# Antibody Fv variants against a Mycobacteriales carrier domain-containing protein

Target sequence: MTADAAVAERVRKLVYAMAPDPQGPAEDSQRLIEDLGFDSLRLMELTVVLERSFGLPRYKPEQLVGVRRVGEVIALVATALAAGEQS

Starting Fv, with VH and VL each numbered sequentially: VH: EVQLVQSGAEVKKPGASVKVSCKASGYNFIILMTHWVRQAPGQGLEWIGGIFLLLDETKYRQKFQGRVTMTADTSTSTVYMELSSLRSEDTAVYYCAREALYGTSGGKAQVVDVWGQGTLVTVSS VL: DVQVTQSPSSLSASVGDRVTITCRSSQSHEDPNVHTFLSWYLHKPGKAPQLLIYEISNRFSGVPDRFSGSGSGTDFTLTISSLQPEDFATYYCMQIVDSTLTFGQGTKVEIK

Predicted structure:
Amino acid sequence: MTADAAVAERVRKLVYAMAPDPQGPAEDSQRLIEDLGFDSLRLMELTVVLERSFGLPRYKPEQLVGVRRVGEVIALVATALAAGEQS
Amino acid sequence: EVQLVQSGAEVKKPGASVKVSCKASGYNFIILMTHWVRQAPGQGLEWIGGIFLLLDETKYRQKFQGRVTMTADTSTSTVYMELSSLRSEDTAVYYCAREALYGTSGGKAQVVDVWGQGTLVTVSS
Amino acid sequence: DVQVTQSPSSLSASVGDRVTITCRSSQSHEDPNVHTFLSWYLHKPGKAPQLLIYEISNRFSGVPDRFSGSGSGTDFTLTISSLQPEDFATYYCMQIVDSTLTFGQGTKVEIK
């Protein structure tokens, strides 16, 4: 399993575990709010979990704009990890 | 209703172990961290450690590293704290408490908001 | 290791007095490299600790408005504007740093 695949699998597991309304196998196209039942509080909880799980600095609200689907959460984490490795 | 309910008081001899339970209800205890805090007679509040089931993580204050183990049973929504090699100074009331996220005017905050009722552990000869 | 120090360790006061308790931490609240939060608790013998103020200045549900919190950086303050009979207790500040907890040593508020 590649490092990128391991990150994606971990993010899917965490998103699905925190989803208020998990349905079927997790797919990257699933919408956090409409399909998985996240509300504002649970989305904030998810950001904290991701920051802690991957050792990331605090996300600012503007960094989360456009993050609506599981696949975009994966991309957000992958981007943050790549930035940290270059420093 | 969010609740943490702890097991009853224990009397132990020095060198023994004690295992205190904390049953969570009214929330998903897998996705929120549970902490253990104690207060010895005449002393302040002292953090022992915490367990976060979602991430399969435990954190122990260094003072307790090697003597404390925190576990959980997801089928009963119960967290356990076991303290071994007991000494008289381990006599204390032991609390479990949850850490949850709250909104603030400026964002979000992690808060230890709900506490168990406490479990008195007495270590005496 | 985070150090949290309260002042004073104890005080005597009368009903109606304004009480101020300070808390100093070795860990700055504004450090961008950590997840840190500051809260205040009231603790009476035989009872579980009670949350009063979370994240410096937010009153917990049901907490009377005579309790207020302020501060930044490493210095924080809990104020009780007019002490009531039920307010005689021990008060703790507590800092969370990356999900580890550090309590101050406590401030005992006693009746004069």
């Amino acid at each position: 399993m590649t490092a990128d695949a391991a990150v994606a699998e971990r993010v899917r597991k965490l998103v699905y575990a925190m989803a208020p309304d998990p349905q079927g196998p997790a797919e990257d196209s699933q919408r956090l709010i409409e399909d998985l039942g996240f509300d504002s509080l649970r989305l904030m909880e998810l950001t904290v979990v991701l920051e802690r799980s991957f050792g990331l600095p605090r996300y600012k609200p503007e960094q989360l704009v456009g993050v609506r689907r599981v696949g975009e959460v994966i991309a957000l984490v992958a981007t943050a990890l790549a930035a940290g490795e270059q420093s | 209703e969010v609740q943490l309910v702890q097991s009853g008081a224990e009397v132990k001899k020095p060198g023994a172990s004690v295992k205190v339970s904390c049953k969570a209800s009214g929330y998903n205890f897998i996705i929120l961290m549970t902490h253990w805090v104690r207060q010895a007679p005449g002393q302040g509040l002292e953090w022992i450690g915490g367990i976060f089931l979602l991430l399969d993580e435990t954190k122990y204050r260094q003072k307790f590293q090697g003597r404390v183990t925190m576990t959980a049973d997801t089928s009963t929504s119960t967290v356990y704290m076991e303290l071994s090699s007991l000494r008289s100074e381990d006599t204390a009331v032991y609390y479990c408490a949850r850490e949850a996220l709250y909104g603030t005017s400026g964002g979000k905050a992690q808060v230890v908001d709900v506490w168990g009722q406490g479990t008195l552990v007495t270590v005496s000869s | 290791d985070v150090q949290v120090t309260q002042s004073p360790s104890s005080l005597s006061a009368s009903v109606g007095d304004r009480v101020t308790i300070t808390c100093r931490s070795s860990q700055s609240h504004e450090d961008p490299n950590v997840h840190t939060f500051l809260s205040w608790y009231l603790h009476k013998p035989g009872k579980a600790p009670q949350l009063l103020i979370y994240e410096i200045s937010n009153r917990f549900s049901g907490v009377p408005d005579r309790f207020s919190g302020s501060g930044s950086g490493t210095d924080f303050t809990l104020t009780i504007s007019s002490l009531q009979p039920e307010d005689f207790a021990t008060y703790y500040c507590m800092q969370i740093v990356d999900s580890t907890l550090t309590f101050g040593q406590g401030t005992k508020v006693e009746i004069k």

All structures and binding outcomes here are predictions from modeled interfaces, and none was measured.

## The VL loops and CDR-H3

The first variant, VL S99R, replaced a CDR-L3 serine that hydrogen-bonded to target R52. Predicted binding was greatly reduced relative to the starting design, which remained the reference for comparison. No reliable pose emerged, plausibly because the mutation brought two positive side chains together.

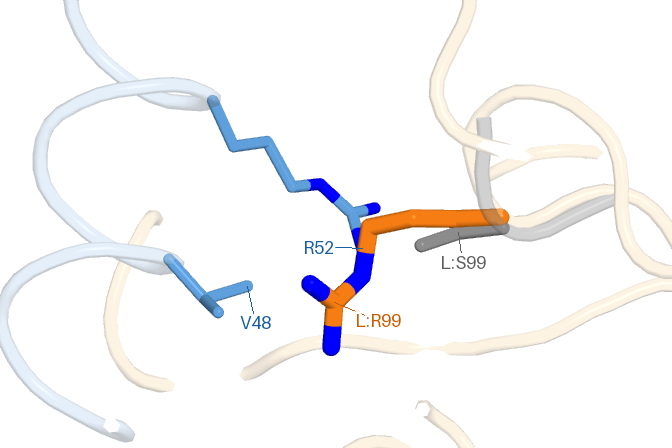
VL S99R laid onto the reference pose near target V48 and R52, with the old side chain gray, the new one orange and target residues blue. In every panel, a dashed line is a polar contact in that particular model; some don't hold up in repeat predictions, and the text doesn't count them.

VH Q110L/VL F37Y changed a CDR-H3 glutamine that grazed target V48 and a CDR-L1 phenylalanine that grazed target R58. The pair came out far ahead in the prediction and became the reference. Both new side chains packed against those same partners. Target R52 exchanged its salt bridge with VH E57 for one with VH E99 and no longer lay near the like-charged VH K59. VH K108 gained a salt bridge to target E51, and VL H35 a hydrogen bond to the backbone of target L56. Better packing and charge pairing probably both helped, though neither mutation could be credited alone.

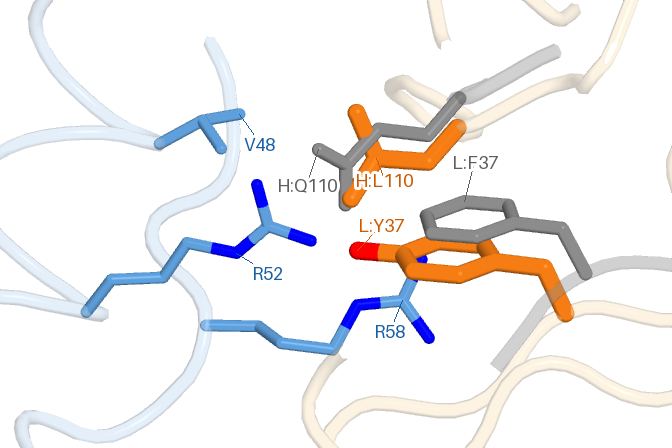
VH Q110L/VL F37Y with target V48, R52 and R58.

VH L101F/L110Y made two CDR-H3 leucines aromatic. The first had rested on target M44, E45 and V48, the second on V48. This variant fell far behind in the prediction and could not be placed with confidence. One or both rings may have been too bulky to lie against the helix.

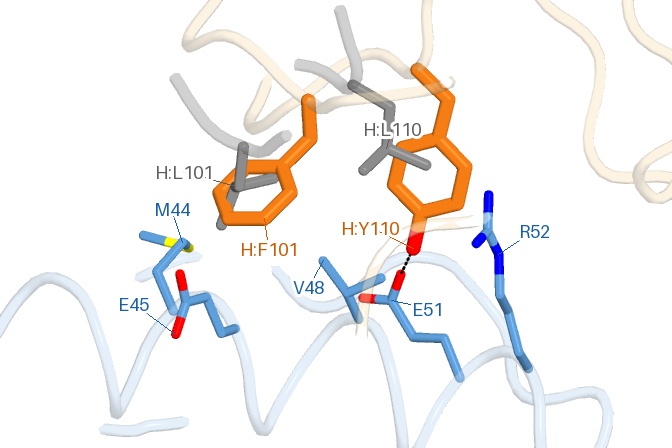
VH L101F/L110Y with target M44, E45, V48, E51 and R52.

VH L101R put a positive charge where leucine touched target M44, E45 and V48. It was predicted to be strongly deleterious, and the model gave no dependable pose. Although target E45 offered an opposite charge, the largely hydrophobic patch probably could not accommodate a long, charged side chain.

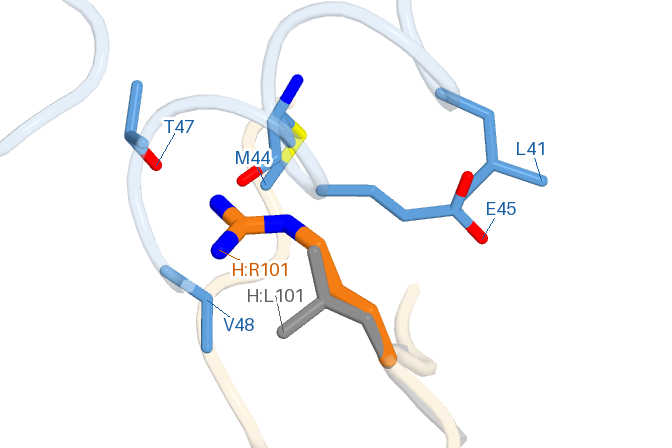
VH L101R laid onto the reference pose near target L41, M44, E45, T47 and V48.

## CDR-H2 and the CDR3 loops along the target helices

VH L54N altered a CDR-H2 leucine nestled against target L14, M18 and V49. Predicted binding was sharply reduced, and the leucine stayed. No convincing complex was modeled. Asparagine is close to leucine in size, so the likely problem was a polar amide facing three nonpolar side chains.

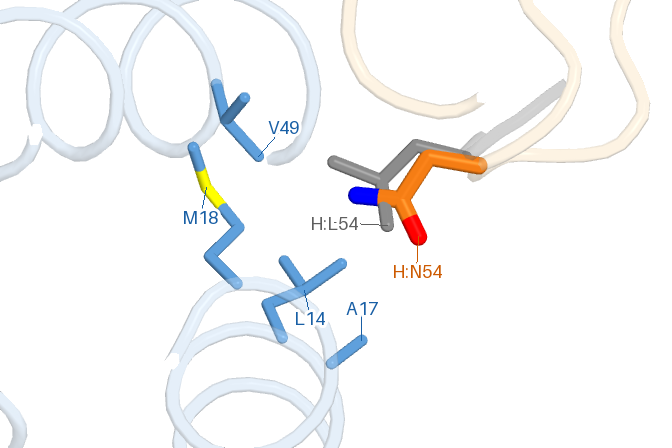
VH L54N laid onto the reference pose near target L14, A17, M18 and V49.

VH G103E added a side chain to a CDR-H3 position that only brushed target M44. The mutation was predicted to be beneficial and was carried into the reference. The glutamate packed against M44 without forming a new salt bridge, suggesting that its methylene groups supplied useful contact surface.

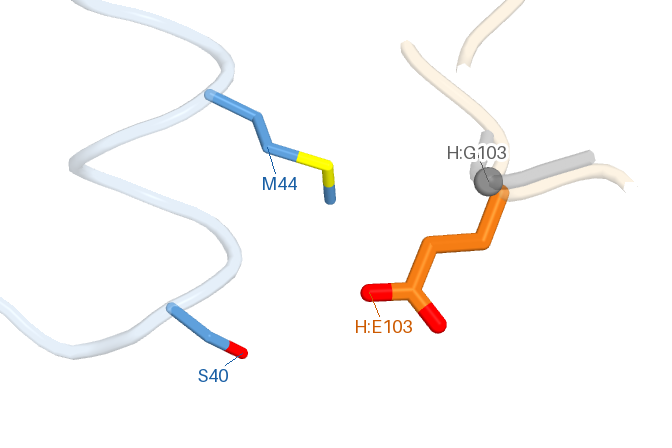
VH G103E with target S40 and M44.

VH K108I/VL S99Q changed two polar contacts. The CDR-H3 lysine had hydrogen-bonded to target T47, leaned on V48 and paired with E51, while the serine had hydrogen-bonded to target R52. The variant came out behind in the prediction and was dropped. The isoleucine lay against target M44, E45 and V48, and the glutamine touched R52 without the hydrogen bond. The pose also shifted, with VH I31 and L54 leaving target M18 and meeting A17. The lost polar bonds or the displacement could have been responsible, and the two mutations' effects could not be separated.

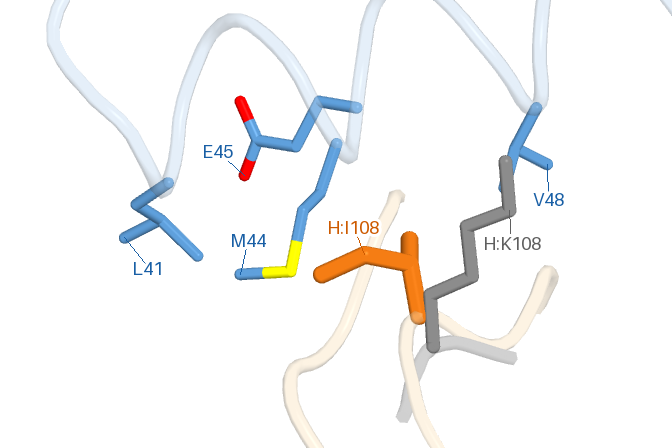
VH K108I, with the previous binder laid onto the new pose, near target L41, M44, E45 and V48.

VH F52I replaced a CDR-H2 ring that lay against target R52. Predicted binding was improved, making this variant the reference. Isoleucine kept the R52 contact, while in CDR-H1, VH I31 reached target E45 and VH L32 reached target V48. VH L55 lost contact with target S53. The smaller side chain may have let the neighboring loop settle closer to the helix.

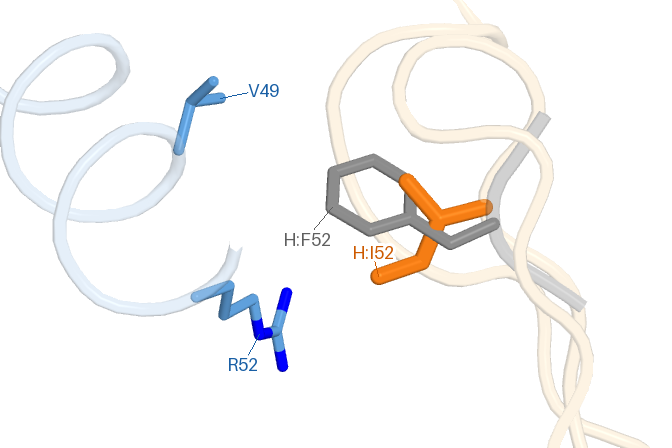
VH F52I with target V49 and R52.

## CDR-H3 on the helix from target L41 to R52

VH L101F, now on its own, enlarged the leucine that sat on target M44, E45 and V48. The prediction put it far behind the reference. Phenylalanine touched target L41, M44 and V48 but no longer E45. VH L32 came off target V48, while VH L55 regained target S53. The ring seemed to disturb the surrounding fit, and might have been enough to explain the earlier VH L101F/L110Y result.

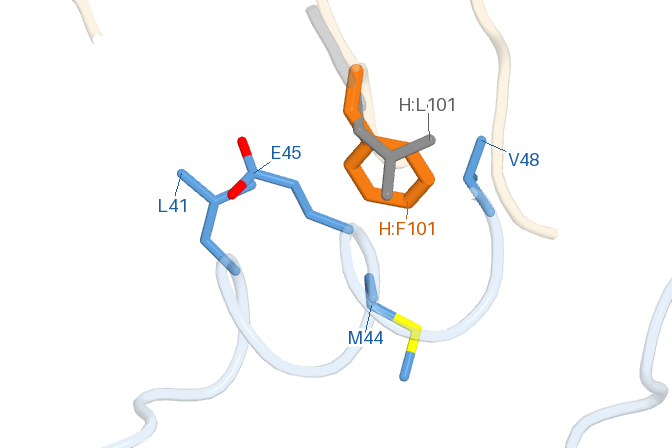
VH L101F with target L41, M44, E45 and V48.

VH K108Y exchanged the lysine contacting target T47, V48 and E51 for an uncharged aromatic residue. It was predicted to be neutral, and the reference kept lysine. Tyrosine packed against target V48 and R58 and hydrogen-bonded to E51, so a salt bridge here appeared dispensable.

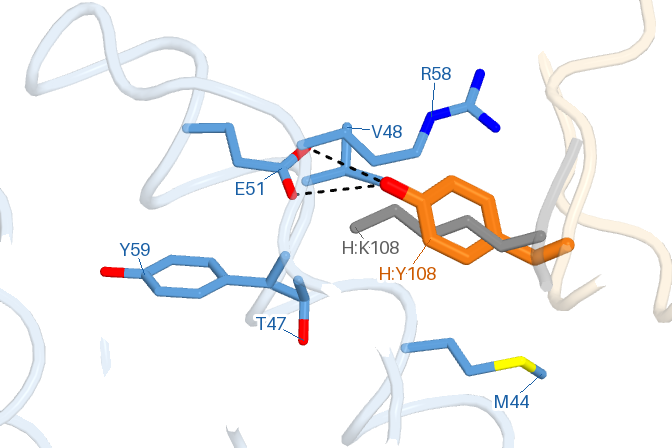
VH K108Y with target M44, T47, V48, E51, R58 and Y59.

VH E99Q replaced the CDR-H3 glutamate that formed a salt bridge with target R52. Predicted binding was greatly reduced, with no trustworthy pose. Glutamine preserves nearly the same shape while removing the charge, which pointed to the charge as the important feature.

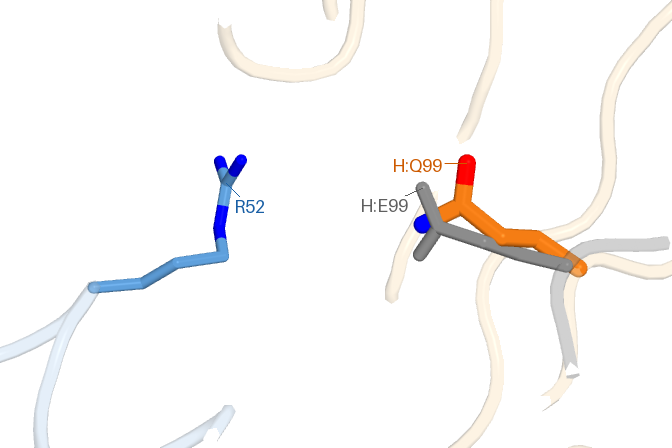
VH E99Q with target R52.

## CDR-L1, CDR-H3 and the target loop around R58

VH L101V/VL H35N shortened the leucine on target M44, E45 and V48 and replaced a CDR-L1 histidine. That histidine had touched target E51, P57 and R58 and hydrogen-bonded to the backbone of L56 and R58. Predicted binding was essentially unchanged, and neither mutation was kept. Valine retained the M44 and E45 contacts, while asparagine preserved the backbone bonds and the packing against P57 and R58. Target R58 also gained a hydrogen bond with VL Y37 and a salt bridge with VL E55, which perhaps offset the lost packing.

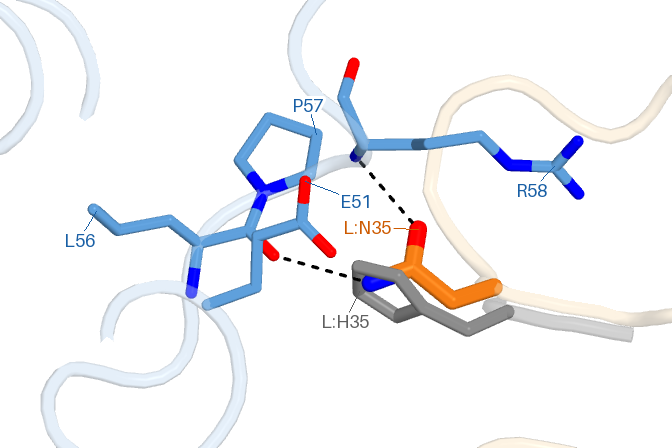
VL H35N with target E51, L56, P57 and R58.

VL Y37A removed a ring that by then only skimmed target R58. The variant came out about level in the prediction, so tyrosine stayed. Alanine made no consistent target contact, VL H35 gained a hydrogen bond to target E51, and VH L110 lost its packing against target V48. The ring apparently contributed little in this background.

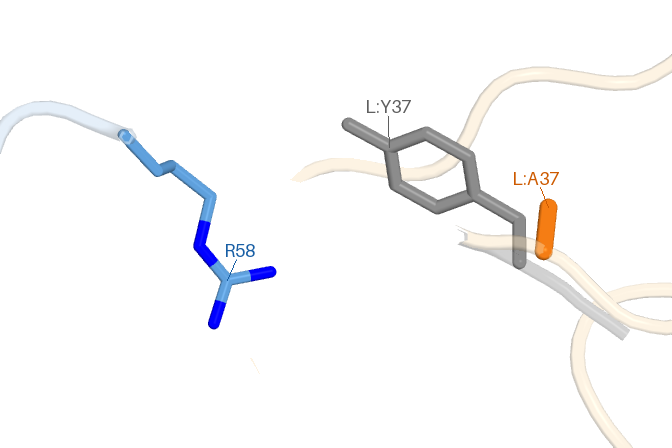
VL Y37A with target R58.

VH K108F put a nonpolar ring in place of the lysine engaging target T47, V48 and E51. The mutation was predicted to be neutral and was not adopted. Phenylalanine packed against target M44, and VL Y37 gained a hydrogen bond to target R58. As with tyrosine, other contacts seemed able to stand in for those of lysine.

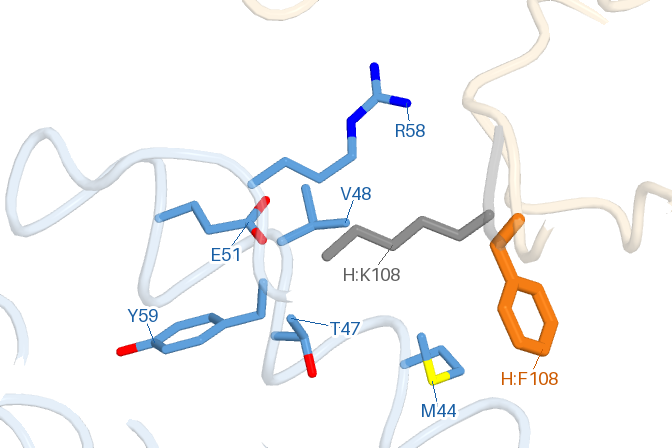
VH K108F with target M44, T47, V48, E51, R58 and Y59.

VH L101W/VL H35Q changed the leucine on target M44, E45 and V48 along with the histidine that met target E51 and the L56–R58 loop. The combination was predicted to be strongly deleterious, and its pose was uncertain. Tryptophan's bulk was a likely cause, given the result for phenylalanine there, but a contribution from glutamine could not be excluded.

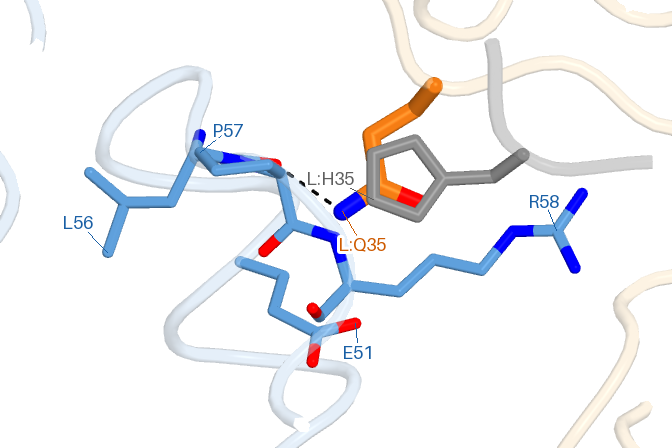
VL H35Q with target E51, L56, P57 and R58.

## The whole interface

The best design overall carried VH F52I/G103E/Q110L and VL F37Y. It came out far ahead of the starting Fv in the prediction, with a confidently modeled interface.

Its sequence: VH: EVQLVQSGAEVKKPGASVKVSCKASGYNFIILMTHWVRQAPGQGLEWIGGIILLLDETKYRQKFQGRVTMTADTSTSTVYMELSSLRSEDTAVYYCAREALYETSGGKALVVDVWGQGTLVTVSS VL: DVQVTQSPSSLSASVGDRVTITCRSSQSHEDPNVHTYLSWYLHKPGKAPQLLIYEISNRFSGVPDRFSGSGSGTDFTLTISSLQPEDFATYYCMQIVDSTLTFGQGTKVEIK

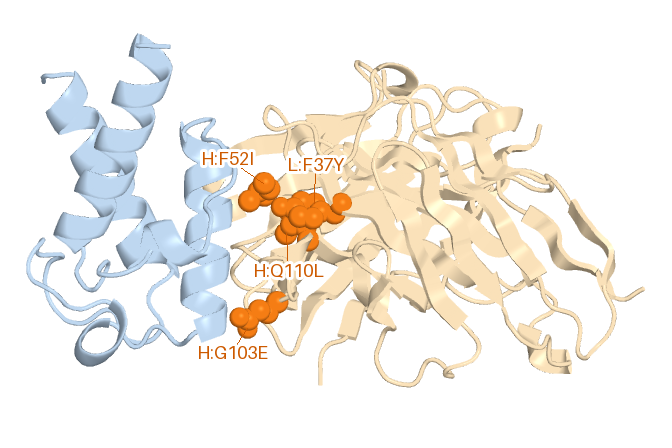
The final complex, with the target pale blue, the binder pale orange and side chains that differ from the start as orange spheres.

The predictions favored aliphatic side chains against the target helices: leucine at VH 54 on target L14, M18 and V49, isoleucine over phenylalanine at VH 52, and leucine at VH 101 on target M44, E45 and V48. Valine was tolerated at VH 101 alongside VL H35N. Glutamate was preferred to glycine at VH 103, while the gain with VH L110 was seen only together with VL Y37.

Among polar contacts, they favored a negative charge at VH 99 facing target R52, with a small hydrogen-bonding serine retained at VL 99. Histidine or asparagine at VL 35 could bond to the target's loop backbone. VH 108 accepted lysine, tyrosine or phenylalanine, and VL 37 tolerated alanine. The changes to avoid, by these predictions, were aromatic residues or arginine at VH 101, a polar amide at VH 54, loss of the charge at VH 99, and arginine at VL 99 beside target R52.